Engineer: What is the target?

Analyst: An HPr component from Ruminococcus, annotated as a phosphorylation-site protein of the PTS sugar uptake system.

Engineer: The binder is a nanobody, and both chains are numbered sequentially.

Target sequence: MFSVPVSIKDKKEMIDMFETLAHFPDTVMMLRNGDNTVDAHSLMGFFTIDEKMPIELLLESEPDDNLKQAISKFAFVNA

Starting nanobody: EVQLVESGGGLVEAGGSLRLSCVASGLTSSILAMAWFRQVPGQEREFVSHINVSGGRTYYADSVKGRFTISRDNAKNAMYLQMNELKPDDTAVYYCAALTGLVPSVSRPENYGFWGQGTQVTVSS

Folding the sequences together gives this model.
């Protein structure tokens, strides 16, 4: 299990992240937000995310270069 | 391979300003983020600031918030640190660092794979 901390600061970024991840339909991805874990390919799941709480993108393994580049704009949250 | 070269350090009186530059060369398309760290002899490297290449997001250590501003010029593969209201406690060697992989924390120096040689900043009273 590989975990990437990510940040979504508003609804526009939420939609952008969902659409970005939709380009990788065969990749199993989950979002963990406190006690809430949702399928990253579920739009309804995305709208249950509380952006004031930490968000983690969960992958089965380290992302390849294409996925890494795609998600990097949401990554690198504060320490 | 990524190479980083810092410049812009020097001696300045307290309350003054300096602008540091870091120019990246080599495999620069692989850079996901860049950061500034600083080090005083006998101490560990301290996180100063971070910039995300793709998203433009920035983070600052509490000790520099409001005084320092990180920015990036993508066309020149350059990163800058504008340092205002300098204090003697800001005296250190300032290092540029780069990430080519995803990491759990941007403030930990062990997560950065590429480093410059450093530039000295000295703030006199």
């Amino acid at each position: 299990m590989f975990s990437v901390p990510v940040s979504i600061k508003d609804k526009k970024e939420m939609i952008d992240m969902f659409e970005t991840l939709a380009h990788f339909p065969d990749t199993v991805m989950m979002l963990r937000n406190g006690d809430n874990t949702v399928d990253a390919h579920s739009l309804m799941g995305f709208f249950t995310i509380d952006e004031k709480m930490p968000i983690e993108l969960l992958l089965e393994s380290e992302p390849d270069d294409n996925l890494k580049q795609a998600i990097s704009k949401f990554a690198f949250v504060n320490a | 391979e990524v190479q980083l070269v810092e410049s812009g350090g020097g001696l300045v009186e307290a309350g003054g300003s300096l602008r540091l530059s870091c120019v990246a060369s080599g495999l620069t398309s692989s850079i996901l983020a860049m950061a500034w760290f600083r080090q005083v002899p006998g101490q560990e490297r301290e996180f100063v600031s971070h910039i995300n290449v793709s998203g433009g997001r920035t983070y600052y250590a509490d000790s520099v918030k409001g005084r320092f501003t990180i920015s990036r010029d993508n066309a020149k593969n350059a990163m800058y640190l504008q340092m205002n209201e300098l204090k003697p406690d800001d005296t250190a060697v300032y290092y540029c660092a780069a990430l080519t992989g995803l990491v759990p924390s941007v403030s930990r120096p062990e997560n950065y794979g590429f480093w410059g040689q450093g530039t000295q900043v000295t703030v006199s009273s």

Where is the site?

Analyst: It covers the target's last helix, K68 to F74, the tail from A75 to A79, and neighbouring residues, including the first strand. All structures and binding outcomes here are computed, not measured.

Engineer: The first candidate is Y59→L in the nanobody's CDR2. The tyrosine hydrogen-bonds to the backbone of target F76 and lies against F76, V77 and N78. What happens?

Analyst: Computed binding goes down sharply, and no reliable complex emerges. Leucine cannot make that hydrogen bond, which may matter in this starting design.

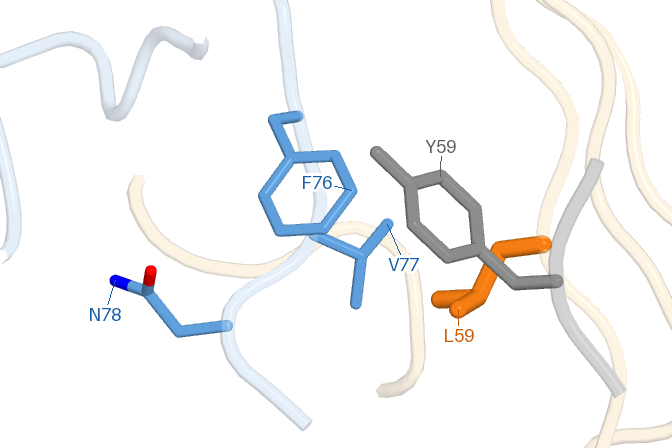
Y59→L beside target F76, V77 and N78, with the old side chain gray, the new one orange and target residues blue. Each close-up shows one of several predicted models, with close polar atoms joined by dashes; the description keeps to bonds found in a majority of the models.

Engineer: What about S54→A in CDR2? The serine hydrogen-bonds to target S72 and touches K73.

Analyst: It is predicted to be beneficial and becomes the running best. Alanine keeps only the K73 contact, but binder R57 gains target F74, and binder Y59 and P104 gain hydrogen bonds to the tail. Dropping the hydroxyl may let the loops settle differently.

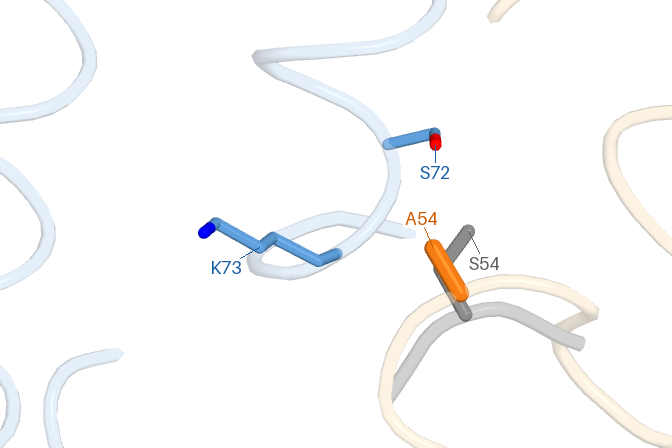
S54→A with target S72 and K73.

Engineer: N52→E changes a CDR2 asparagine that bonds to the backbone of target S72 and touches F76. How does it fare?

Analyst: The mutation is predicted to be strongly deleterious, with no dependable pose. Glutamate is longer, charged and unable to donate a hydrogen bond, probably a poor match for backbone carbonyls.

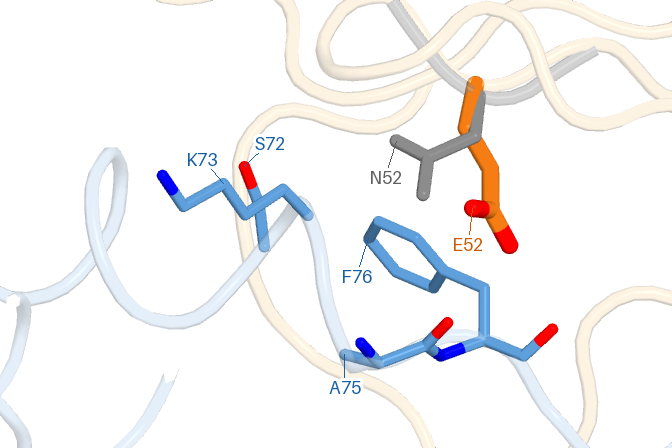
N52→E laid onto the earlier pose, with target S72, K73, A75 and F76.

Engineer: And S107→V in CDR3, where serine touches target A79 and hydrogen-bonds to its backbone?

Analyst: Computed binding goes down. The pose shifts: valine meets target V77 and bonds backbone to backbone with N78, while binder L32, A33 and H50 all lose F76. The new contacts apparently don't repay that loss.

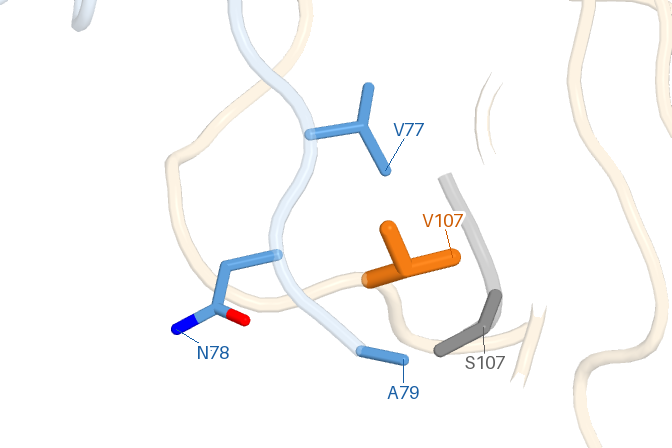
S107→V with target V77, N78 and A79.

Engineer: L99 in CDR3 rests against target F76. What does L99→F do?

Analyst: It is predicted to be highly deleterious, leaving the binding mode uncertain. Several binder side chains already surround F76, so another ring may not fit.

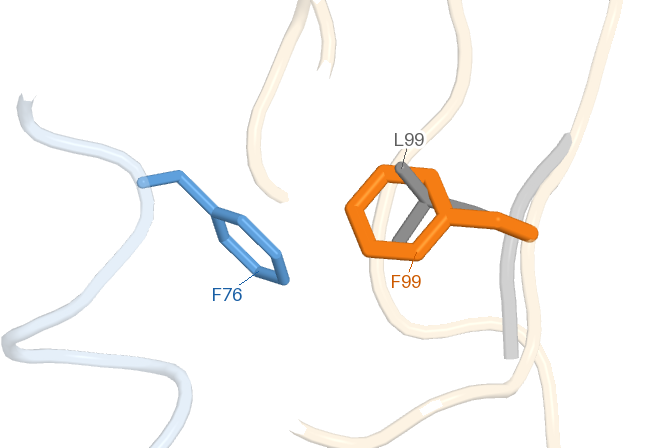
L99→F laid onto the earlier pose, with target F76.

Engineer: Next is R57→G in CDR2. The arginine forms a salt bridge with target E13, bonds to the backbones of S7 and F74, and touches F74.

Analyst: Computed binding goes far down, and the nanobody has no convincing placement. Glycine removes all those side-chain interactions and may also loosen the loop.

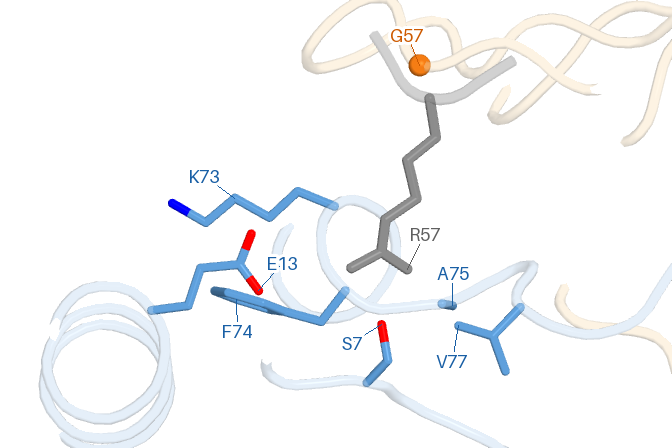
R57→G laid onto the earlier pose, with target S7, E13, F74 and nearby residues.

Engineer: How about N52→S, at the asparagine that meets target F76 and the S72 backbone?

Analyst: That is predicted to be deleterious. Serine only grazes F76 and misses the hydrogen bond, presumably because it is too short. With the glutamate result, this suggests that both reach and a donor group matter.

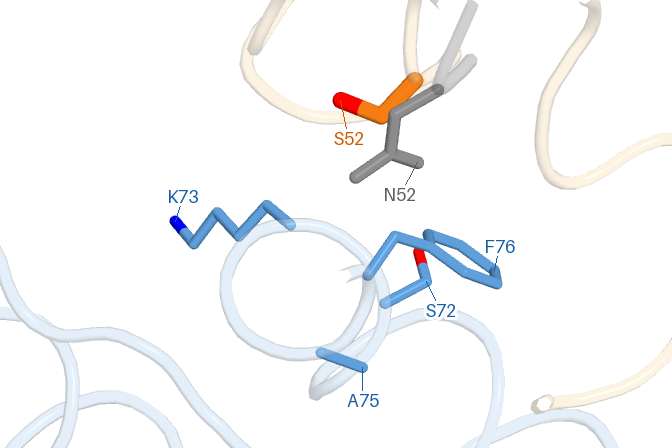
N52→S with target S72, K73, A75 and F76.

Engineer: Now Y59→L on the running best, which carries A54. Here the tyrosine touches target F76 and V77 and bonds to both backbones.

Analyst: Computed binding goes up, making this the running best. Leucine just brushes F76 through A79, while binder N52 gains a bond to the target's K73 backbone. The contacts don't explain the reversal, but the two backgrounds differ only at position 54, so the mutation's effect appears to depend on that residue.

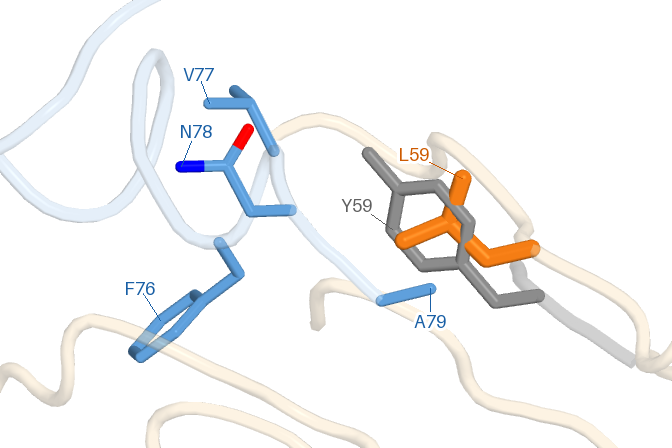
Y59→L with target F76, V77, N78 and A79.

Engineer: L102 in CDR3 contacts target F2, V4, K68, I71, S72 and F76. What comes of L102→V?

Analyst: A large drop in computed binding, with no trustworthy complex. Leucine seems to fill a mostly hydrophobic pocket between strand and helix, which the shorter valine probably cannot span.

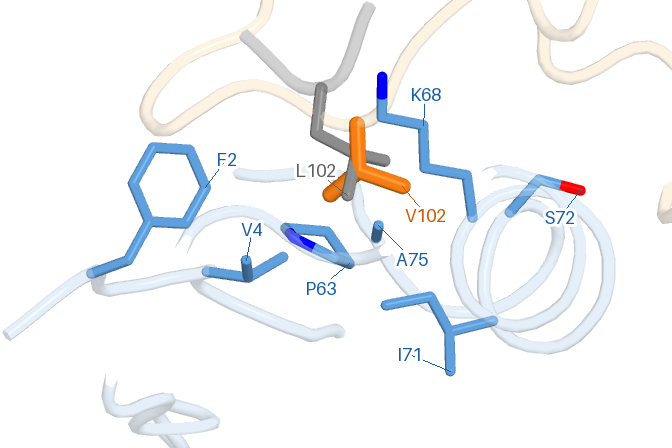
L102→V with target F2, V4, K68, I71, S72 and nearby residues.

Engineer: And A33→I, at a CDR1 alanine touching target F76?

Analyst: This is predicted to be severely deleterious, and the pose becomes unreliable. Isoleucine likely takes up space that the F76 ring needs.

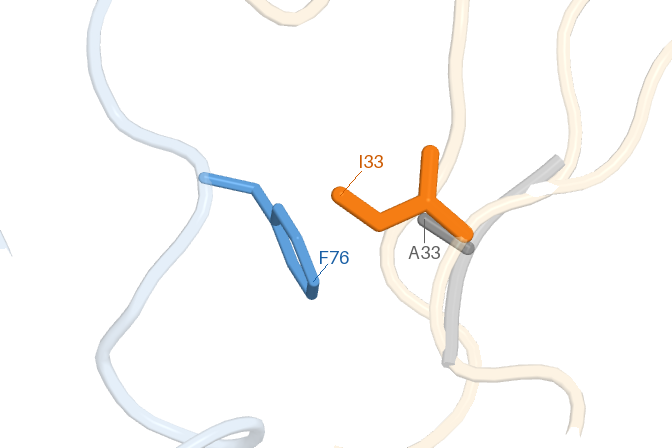
A33→I laid onto the earlier pose, with target F76.

Engineer: V106 in CDR3 touches target F76 and A79 and bonds backbone to backbone with N78. What about V106→F?

Analyst: Computed binding goes down steeply, without a credible binding mode. A bulky ring may disturb how the loop lies along the tail.

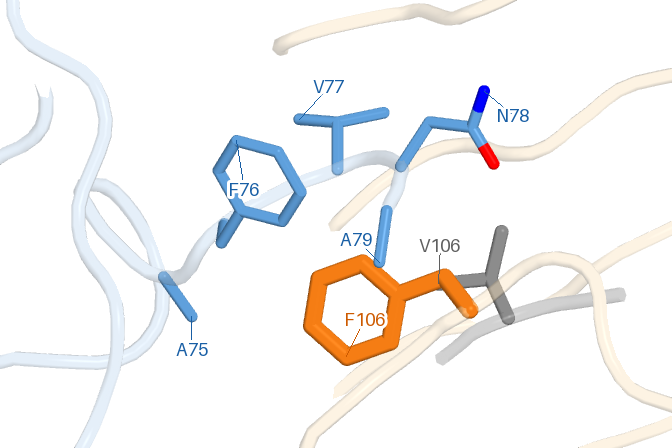
V106→F with target A75 through A79.

Engineer: A54→V changes the binder's contact with target K73. What is the result?

Analyst: It is predicted to be deleterious. Valine still touches K73, and binder R57 regains a bond to the target's F74 backbone, so the contacts give no clear reason. Alanine remains the best of the three residues seen here.

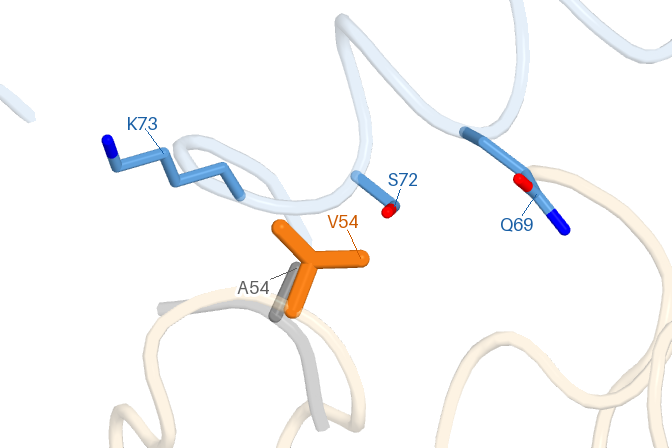
A54→V with target Q69, S72 and K73.

Engineer: What of L59→A, given the leucine's light contact with target F76 through A79?

Analyst: Computed binding goes down. Alanine skims only A79, and binder N52 and S105 each lose a hydrogen bond, although R57 gains some. Leucine's bulk may help seat the tail even through light contact.

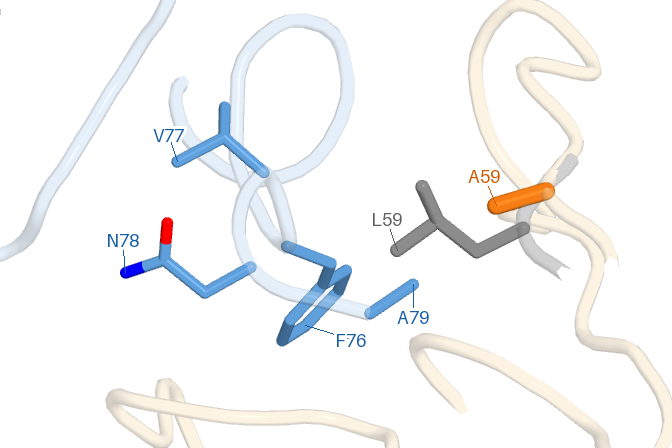
L59→A with target F76, V77, N78 and A79.

Engineer: S105 in CDR3 hydrogen-bonds to the backbone of target A79. How does S105→Y do?

Analyst: The mutation is predicted to be beneficial and joins the running best. Tyrosine lies against N78 and A79, and binder S107 picks up a bond to the A79 backbone, though N52 loses its bond to target K73. The chain's end plausibly leaves room for a ring to add surface.

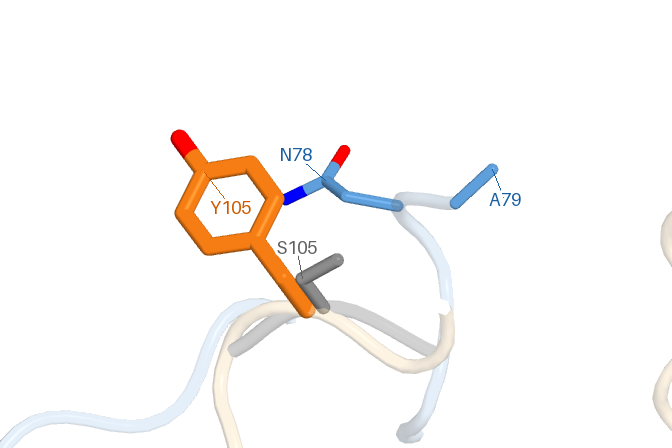
S105→Y with target N78 and A79.

Engineer: Then L32→R in CDR1, where leucine contacts target K68, Q69, S72 and F76?

Analyst: Computed binding goes down heavily, and no pose is well supported. Arginine would bring positive charge near K68 and replace a hydrophobic neighbour of F76, both probably costly.

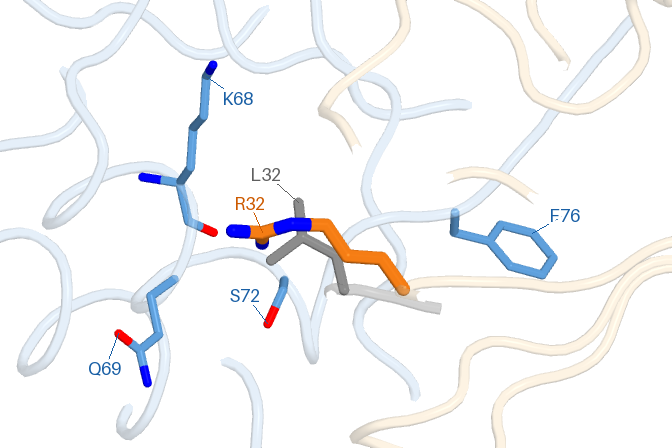
L32→R with target K68, Q69, S72 and F76.

Engineer: What does V106→Y do to the valine's contacts with target F76, A79 and the N78 backbone?

Analyst: It is predicted to be strongly deleterious. Tyrosine keeps them and adds contact with V77 and N78, but binder N52 loses its bond to target A75, and binder R57 loses V77. As with phenylalanine, the ring may be too large for the surrounding fit.

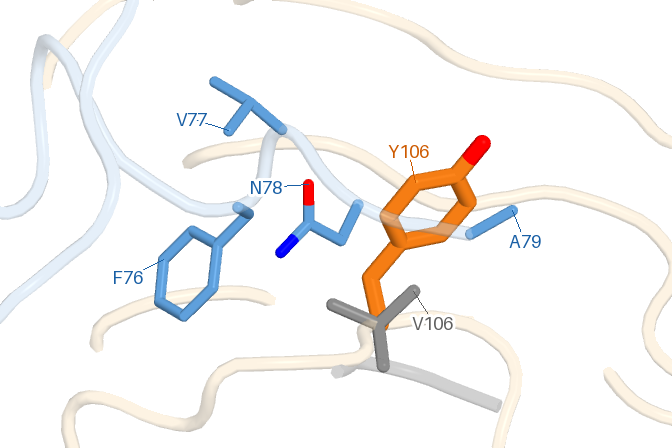
V106→Y with target F76, V77, N78 and A79.

Engineer: And S29→P in CDR1, where the binder's backbone hydrogen-bonds to target Q69?

Analyst: That is predicted to be neutral, so the running best keeps serine. Proline preserves the bond, which suggests the side chain matters little.

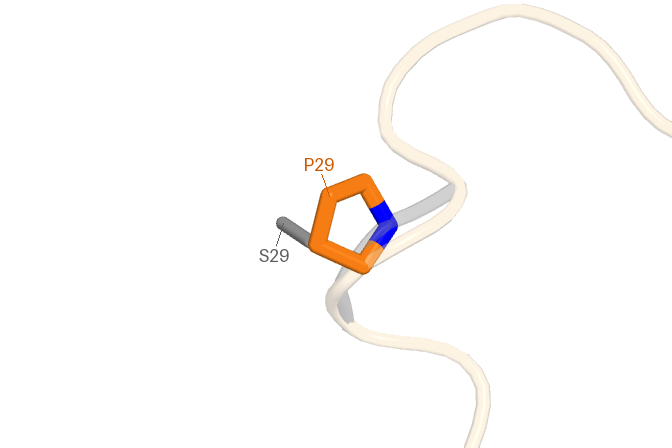
S29→P, with no target residue close enough to be drawn.

Engineer: How about L102→Y, replacing the leucine among target F2, V4, K68, I71, S72 and F76?

Analyst: Computed binding goes far down, with no reliable placement. Tyrosine is probably too big and polar for the pocket. Since valine also fares badly, the fit seems specific to leucine's size and shape.

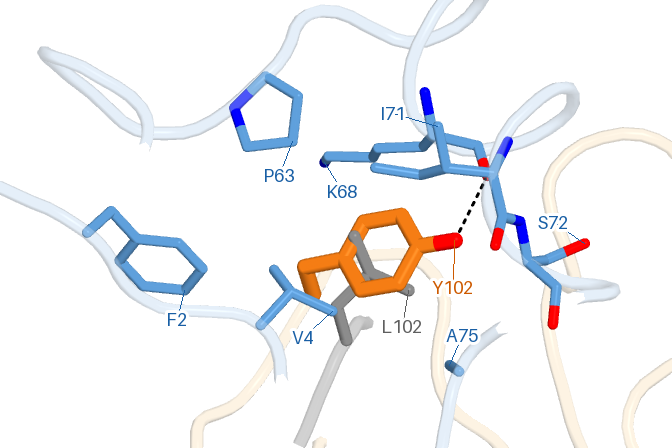
L102→Y with target F2, V4, K68, I71, S72 and nearby residues.

Engineer: Which design is best overall?

Analyst: The one carrying S54→A, Y59→L and S105→Y. Its computed binding is far above the start's, and its interface is confidently predicted.

Final nanobody: EVQLVESGGGLVEAGGSLRLSCVASGLTSSILAMAWFRQVPGQEREFVSHINVAGGRTLYADSVKGRFTISRDNAKNAMYLQMNELKPDDTAVYYCAALTGLVPYVSRPENYGFWGQGTQVTVSS

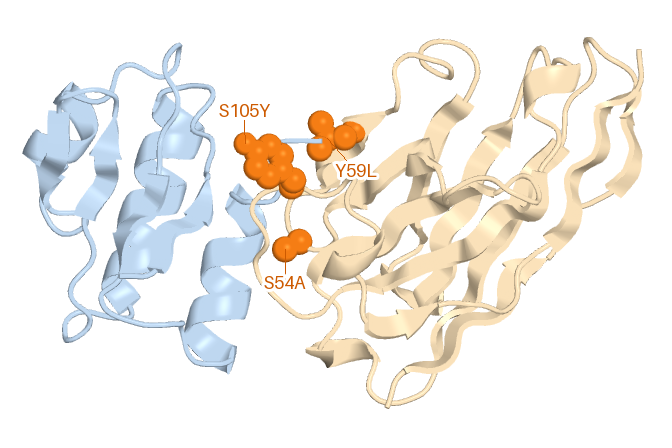
The final complex, with the target pale blue, the binder pale orange and the side chains that differ from the start as orange spheres.

Engineer: So what does this target want from a binder?

Analyst: The predictions favor a close hydrophobic fit around target F76, supplied by binder L32, A33, H50, L99, V103 and V106, with L102 reaching between strand and helix. They favor asparagine at binder position 52 for bonding to the target backbone, and arginine over glycine at 57, although its final contacts are with target A75 and V77, near the like charge of K9.

Along the helix they prefer alanine at binder position 54. Along the tail they prefer tyrosine at 105, serine at 107, and leucine at 59 once A54 is present. They disfavor extra bulk at 33, 99 and 106, a smaller or larger residue at 102, and the charges tried at 32 and 52.